# Antibody Fv design against a Streptomyces carrier domain-containing protein

The target was a carrier domain-containing protein from Streptomyces, possibly a single domain of it: MSGLHDEIAQRLSDTLGIDKSLITPDVTFVELKIDSLALVEFSVILDEEYGVPPLHLTPDSTIGEAVALVAAAMTGPAEAAS

The starting Fv, numbered sequentially along each chain: VH: QVQLQESGPGLVKPSETLSLTCTVSGFISDDDVWHWVRQAPGKGLEWLGVIVPGGSTFYNTPFTSRLTISVDTSKNQFSLKLSSVTAADTAVYYCARGSLSKPQHWGQGTLVTVSS VL: EIVLTQSPDFQSVTPKEKVTITCRASQSVSKYLHWYQQKPDQSPKLLIKHASTSLSGIPSRFSGSGSGTDFTLTINSLEAEDAATYYCQQNEDLPYTFGQGTKLEIK

The two are predicted to dock like this:
Amino acid sequence: MSGLHDEIAQRLSDTLGIDKSLITPDVTFVELKIDSLALVEFSVILDEEYGVPPLHLTPDSTIGEAVALVAAAMTGPAEAAS
Amino acid sequence: QVQLQESGPGLVKPSETLSLTCTVSGFISDDDVWHWVRQAPGKGLEWLGVIVPGGSTFYNTPFTSRLTISVDTSKNQFSLKLSSVTAADTAVYYCARGSLSKPQHWGQGTLVTVSS
Amino acid sequence: EIVLTQSPDFQSVTPKEKVTITCRASQSVSKYLHWYQQKPDQSPKLLIKHASTSLSGIPSRFSGSGSGTDFTLTINSLEAEDAATYYCQQNEDLPYTFGQGTKLEIK
């Protein structure tokens, strides 16, 4: 899987306590027992970490879909490390 | 340092398929994303779509039936195919890199004219 | 689809003037509005992301403000090299869209 998948899986594991080994691209948020309130919390974390907008995810969305939407919305850093 | 160069035929006949390649010199991360944007002469920018790691694509609504964006990692190339072109598809076509860790980078653009 | 409408379409300006360009979104894009500069015969260049965050190397005379539906790009003390077309762009929701552009010309 992509490095971004691993980062997002790590954030879900750290934030919501989900076993990272269960976080595969084909799994849905509902299968991970993540409800709509937890998705809102996750969206805040994605904005804080990656500067991405709410991705309009639902509990029926897969992790792979979430990773793809984060990737599509990336704007990159404001500055190179200097 | 990455450089992007769009290439393809400058002239395409109506009803045919426009094919473009974006060739990347330099390092490609498997976390980079690749956008296509076009600009009709004298007009504004129009986002066409993006291909993300894992091969998923998102296309602008008018193009969902005609547009294919793909990647060939062995050649450091991304491709755009736009089928059934008309004169309205005449534009400068840009490829652009999005990245989590690196600044945006754009190719210099290539003009494609759709004419008989 | 979110439509971005810029104003003005065109402005002829004198060096050292303050220039204000606006972008209005058809629905809220929160902070997810970005400004690009495109000089003649060049590719677009990102100036400001997330409404007000300037990219590294962008002159301090450029600033952005706004949130929701109404956004402004300001050039304090225009320089001749700022002659270009400016675009706003949103990535709040797919499909991503650009404004129609604002062309600035030197007198």

Every structure and binding outcome described here was computed, and none was measured.

## Heavy-chain CDR-H3 and CDR-H2

Step 1 was heavy-chain K102D. Predicted binding to the target improved, and the variant became the template, the design on which further mutations were made. In CDR-H3, the lysine had only grazed target G76 and P77, and the aspartate grazed the same pair plus A80. Heavy-chain S99 meanwhile lost its backbone hydrogen bond to target G76. The contacts did not explain the gain, though a shorter or negatively charged side chain may have suited the loop.

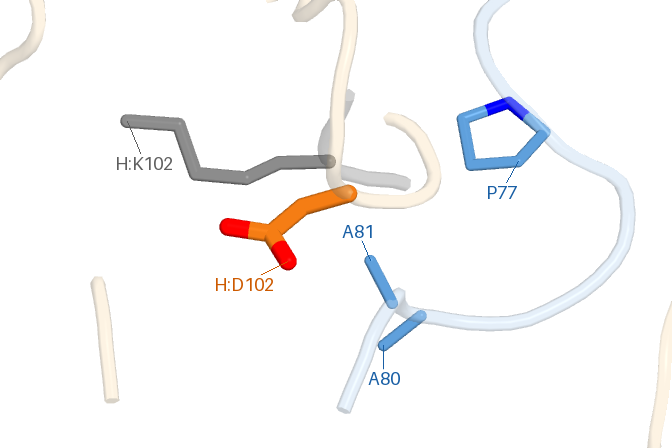
Heavy-chain K102D near target P77, A80 and A81, with the old side chain gray, the new one orange and target residues blue. Each close-up shows one of several predicted models, with close polar atoms joined by dashes; only those that persist from model to model count as bonds in the text.

Step 2 was heavy-chain S56F. Relative to the template, it was predicted to bind far worse and was dropped. The CDR-H2 serine had made slight contact with target A68, whereas phenylalanine lay against G64, E65 and A68. Light-chain D93 gained a hydrogen bond to target H56, but light-chain L55 and S56 lost their packing against target A78 and E79. Making room for the ring may have loosened the hold on the target's C-terminal tail.

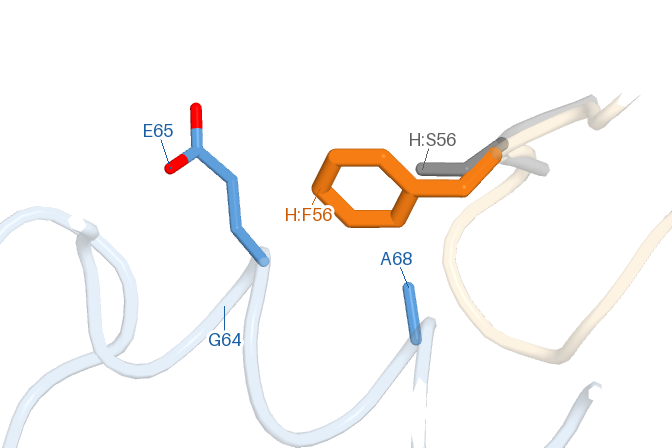
Heavy-chain S56F beside target G64, E65 and A68.

## Light-chain CDR-L3 and heavy-chain CDR-H3

Step 3 combined light-chain N91S and Y96H. Put simply, the pair was expected to make the binder stick far less tightly, and the template stayed as it was. In CDR-L3, N91 had hydrogen-bonded to the backbone of target A73, while Y96 had bonded to the backbone of target A72 and A73 and rested against A72. The variant could not be placed reliably on the target. Shorter side chains may have failed to reach that backbone, but this step did not separate the two mutations.

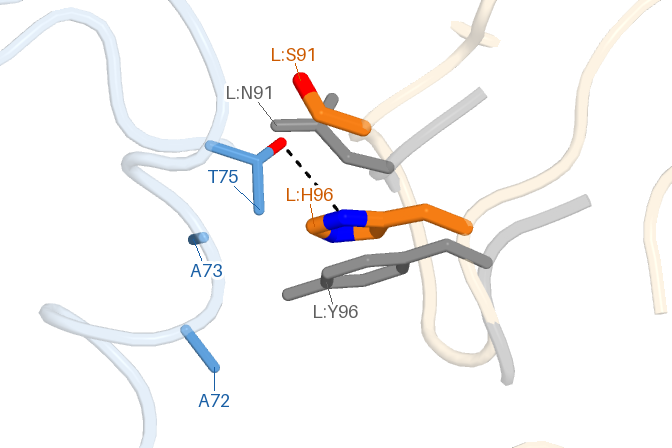
Light-chain N91S and Y96H with target A72, A73 and T75.

Step 4 combined heavy-chain P103A and light-chain Y96R. The variant was predicted to lose a great deal of affinity and was set aside. The CDR-H3 proline had packed against target E79 and A80, and the tyrosine had held target A72 and A73. No dependable binding geometry emerged afterwards. Alanine could have relaxed a loop stiffened by proline, and arginine put a flexible charge in place of a flat ring, so either might have been responsible.

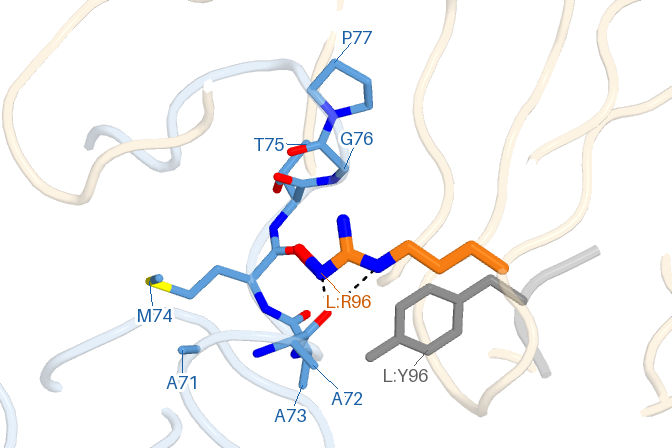
Light-chain Y96R with the target stretch from A71 to P77.

Step 5 was heavy-chain L100I. Computed binding was about unchanged, and the template kept its leucine. That CDR-H3 side chain had lain against target L4, Y50 and M74, and isoleucine retained L4 and M74 while losing Y50. This hydrophobic patch appeared to accept either branching pattern.

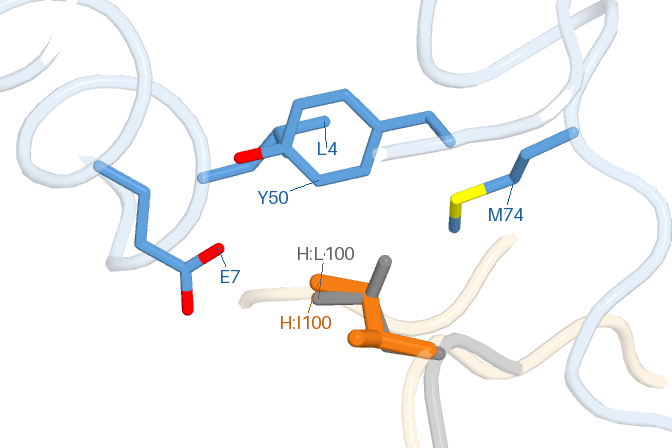
Heavy-chain L100I among target L4, E7, Y50 and M74.

Step 6 combined heavy-chain S101D and light-chain E92M. Relative to the template, the variant was predicted to bind better, and both mutations were carried forward. Heavy-chain position 101 kept its backbone-to-backbone hydrogen bond with target A81. In CDR-L3, glutamate had skimmed target P53, P54 and H56, and methionine skimmed just the prolines, while neighbouring light-chain D93 gained a hydrogen bond to target H56. A nonpolar residue may have suited the prolines, but neither mutation could be credited alone.

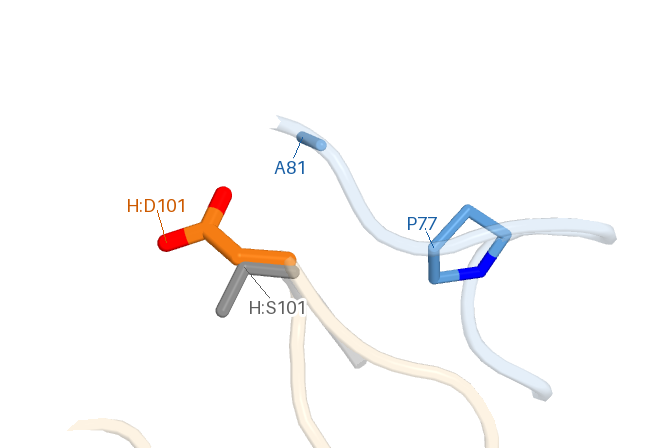
Heavy-chain S101D near target P77 and A81.

## Contacts along the target's helix and tail

Step 7 made heavy-chain S56F on the updated template. In the prediction, it made the binder stick far less tightly, and serine was retained. The ring again replaced a glancing contact with target A68 by packing against G64, E65 and A68, and this time the binder shifted. Heavy-chain P53 gained contact with target A71, but heavy-chain V33 left target M74, heavy-chain L100 left target L4, and heavy-chain D101 lost its bond to target A81. As in step 2, local packing seemed to come at the expense of contacts elsewhere.

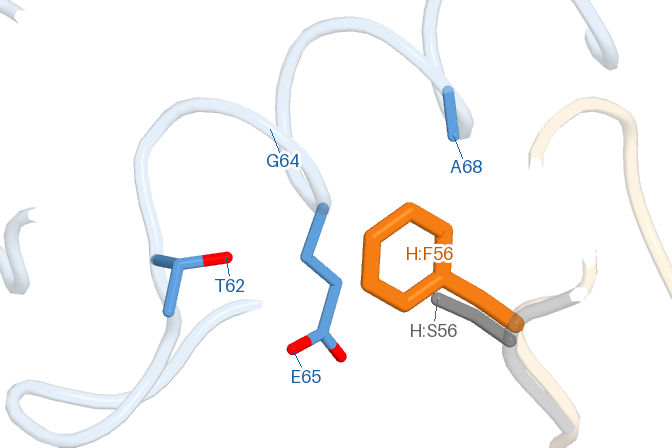
Heavy-chain S56F with target T62, G64, E65 and A68, the old binder laid onto the new pose.

Step 8 was heavy-chain D101T. The variant was expected to lose affinity heavily and was not kept. Aspartate had shared a backbone hydrogen bond with target A81, whereas the threonine variant had no trustworthy placement. Serine had also supported that bond, so loss of charge was an incomplete explanation. Threonine branches close to the backbone and may have disfavored the loop shape that the other two allowed.

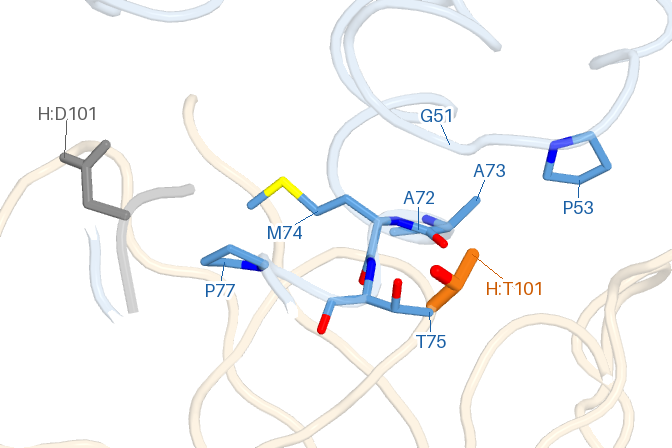
Heavy-chain D101T laid onto the earlier design's pose, with target residues including P53, M74, T75 and P77.

Step 9 was light-chain K49R. Predicted binding was reduced, and lysine stayed. At this framework position, both residues hydrogen-bonded to the backbone of target G76, but arginine packed against P77 where lysine had met A78. Heavy-chain V33 also lost contact with target M74. Since the charge was preserved, the larger guanidinium group probably fitted the tail less well.

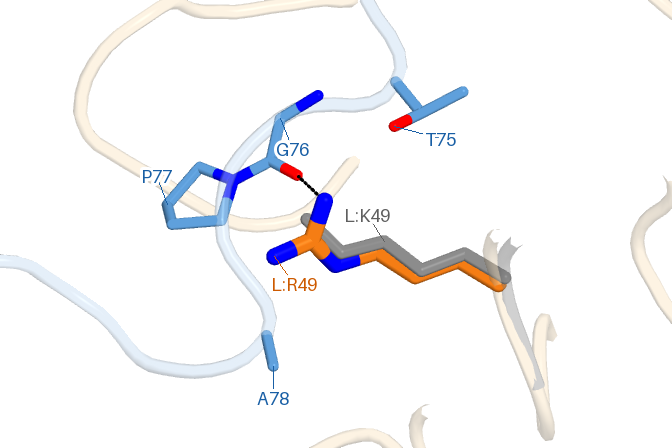
Light-chain K49R beside target T75, G76, P77 and A78.

## Heavy-chain CDR-H1 and light-chain CDR-L3

Step 10 was heavy-chain D31T. It was predicted to bind about the same as the template and was not adopted. In CDR-H1, threonine kept the packing against target G3 and L4 but gave up aspartate's hydrogen bonds to their backbone. Heavy-chain V33 lost target M74, and heavy-chain L100 lost target L4 and M74. The flat outcome suggested that these contacts contributed little here, or that something unseen offset their loss.

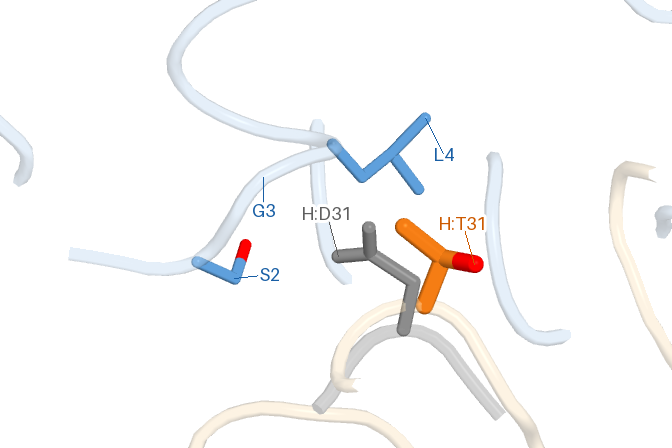
Heavy-chain D31T next to target S2, G3 and L4.

Step 11 was light-chain N91S alone. Put simply, the modelled binder stuck far less tightly, and asparagine remained. The hydrogen bond to the backbone of target A73 disappeared, and the binder took a different pose in which serine only brushed target P54 and H56. This mutation was thus enough for a loss like that in step 3, which left the effect of light-chain Y96H unknown. The reach of the asparagine amide probably helped set the binder's orientation.

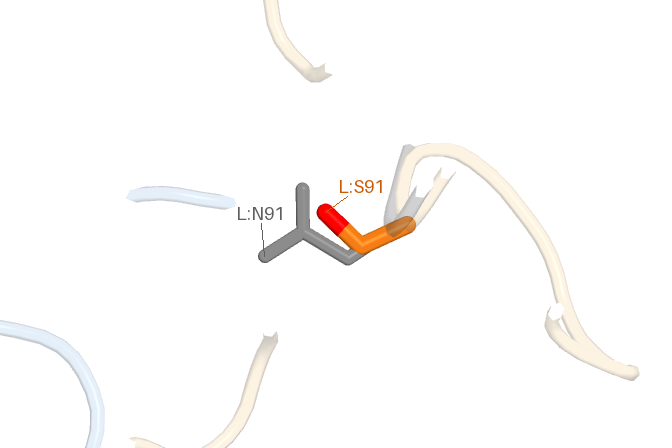
Light-chain N91S, with the old binder laid onto the new pose and no target residue near enough to be drawn.

## Heavy-chain loops facing the helix and tail

Step 12 was heavy-chain D102Y. The variant was predicted to lose much of its affinity and was discarded. Aspartate had sat at the fringe of target G76, P77, A80 and A81, and with tyrosine the arrangement of the complex became uncertain. Aspartate had now outperformed both lysine and tyrosine, which suggested a preference for a small or acidic residue despite so little direct contact.

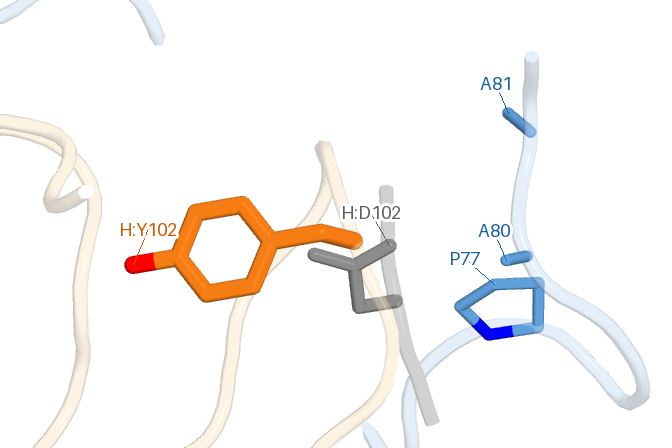
Heavy-chain D102Y laid onto the earlier design's pose, with target P77, A80 and A81.

Step 13 combined heavy-chain S56Y and S99N. Computed binding was sharply reduced, and neither mutation was kept. Unlike serine, tyrosine spread across target G64, E65 and A68. In CDR-H3, S99 had lightly touched target M74, G76 and P77, and asparagine touched only G76. Heavy-chain V33, D101 and P103 lost their respective interactions with target M74, A81 and E79. The resemblance to heavy-chain S56F pointed to the ring, although S99N was never tested alone.

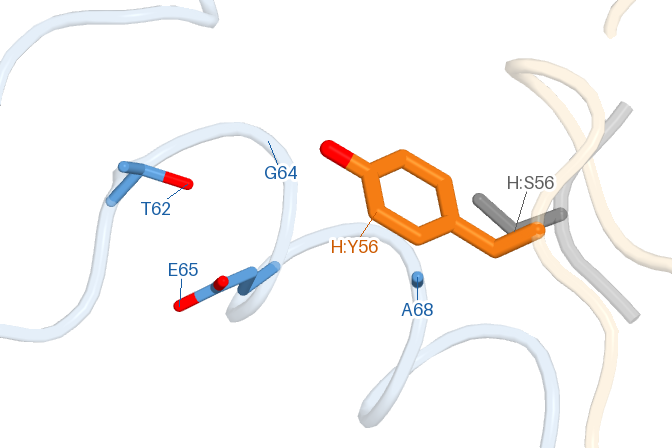
Heavy-chain S56Y beside target T62, G64, E65 and A68.

Step 14 was heavy-chain G98L. Relative to the template, it was predicted to bind better and was carried forward. The CDR-H3 glycine had scarcely reached target M74, whereas leucine packed against both M74 and T75. Heavy-chain D31, D101 and P103 gained packing against target S2, A81 and P77, respectively. Heavy-chain D31 lost its hydrogen bond to target L4, and heavy-chain V33 lost target M74. Leucine probably filled space that glycine had left empty beside the nonpolar methionine, and it may also have steadied the loop.

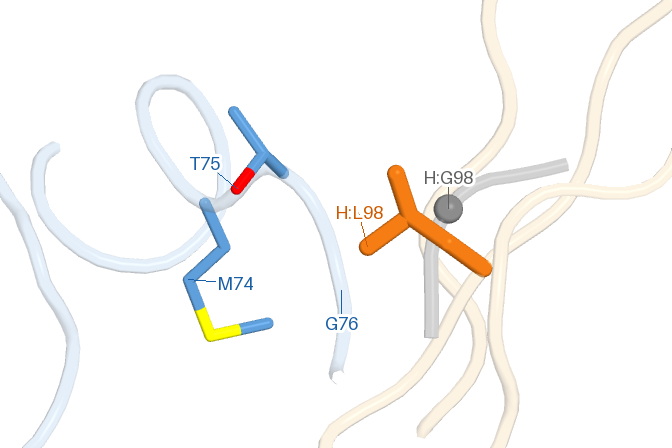
Heavy-chain G98L with target M74, T75 and G76.

## Light-chain CDR-L2 and heavy-chain CDR-H2

Step 15 was light-chain L55I. The mutation was expected to make the binder stick less tightly, so leucine stayed. Both side chains packed against target A78 from CDR-L2, and the differences lay elsewhere. Heavy-chain D31 regained its bond to target L4, but heavy-chain L98, D101 and P103 lost packing against target M74, A81 and P77, respectively. The altered branching may have nudged the tail away from CDR-H3.

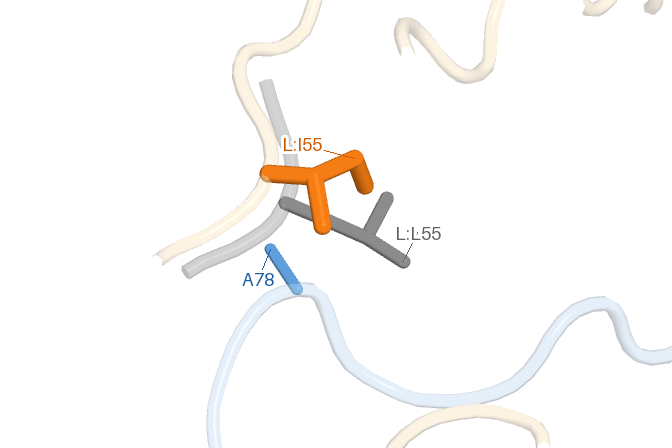
Light-chain L55I beside target A78.

Step 16 combined heavy-chain S56V and light-chain S56L. The variant was predicted to keep roughly the affinity of the template, which was left in place. Valine turned a faint contact with target A68 into packing, without extending to G64 and E65 as the aromatic rings had. Leucine preserved the light-chain serine's backbone bond with target A78 and its contact with E79, while heavy-chain D101 lost packing against target A81. Both mutations seemed tolerated, though opposing effects could have cancelled.

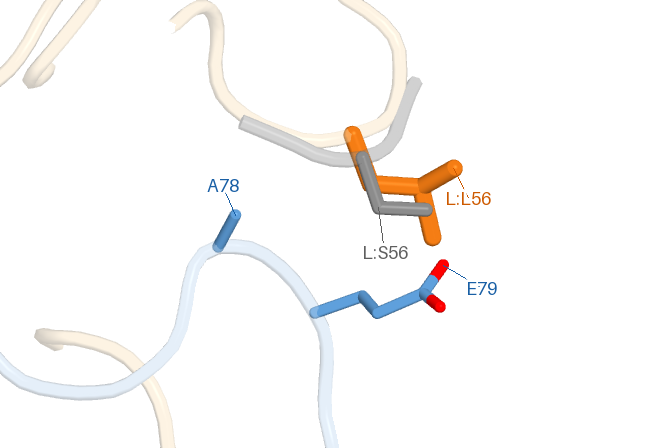
Light-chain S56L next to target A78 and E79.

## The interface as a whole

The best design was the template from step 14, carrying heavy-chain G98L, S101D and K102D and light-chain E92M. It was predicted to bind far better than the starting Fv, and its interface was modelled with confidence.

Its sequence was: VH: QVQLQESGPGLVKPSETLSLTCTVSGFISDDDVWHWVRQAPGKGLEWLGVIVPGGSTFYNTPFTSRLTISVDTSKNQFSLKLSSVTAADTAVYYCARLSLDDPQHWGQGTLVTVSS VL: EIVLTQSPDFQSVTPKEKVTITCRASQSVSKYLHWYQQKPDQSPKLLIKHASTSLSGIPSRFSGSGSGTDFTLTINSLEAEDAATYYCQQNMDLPYTFGQGTKLEIK

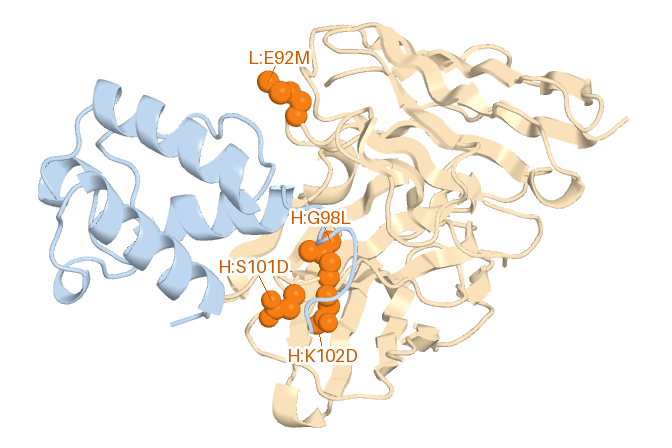
The whole final complex, with the target pale blue, the binder pale orange and side chains that differ from the start as orange spheres.

The predictions favored a binder that hydrogen-bonded to the target backbone at A72 and A73 and along the following tail. Light-chain N91 supplied an amide, light-chain Y96 an aromatic hydroxyl and light-chain K49 an amine, although Y96 was only ever changed alongside another residue. They also favored aliphatic packing, with leucine at heavy-chain 98 against target M74 and T75, leucine or isoleucine at heavy-chain 100 against target L4 and M74, and leucine at light-chain 55 against target A78. Aspartate fared best at heavy-chain 102, and the gain from aspartate at heavy-chain 101 was seen only together with light-chain M92.

Other contacts were present in both the starting and final designs but went untested. Heavy-chain V33, V52 and F58 covered the nonpolar helix face at target A68, L69, A71 and A72, while light-chain K31 and Y32 held target D47 through a salt bridge and a hydrogen bond.

The predictions disfavored aromatic residues at heavy-chain 56, tyrosine at heavy-chain 102, threonine at heavy-chain 101 and serine at light-chain 91. Even the conservative light-chain K49R and L55I lowered predicted binding. Added bulk was favored beside target M74 and T75, whereas beside target A68 the predictions supported keeping heavy-chain 56 small.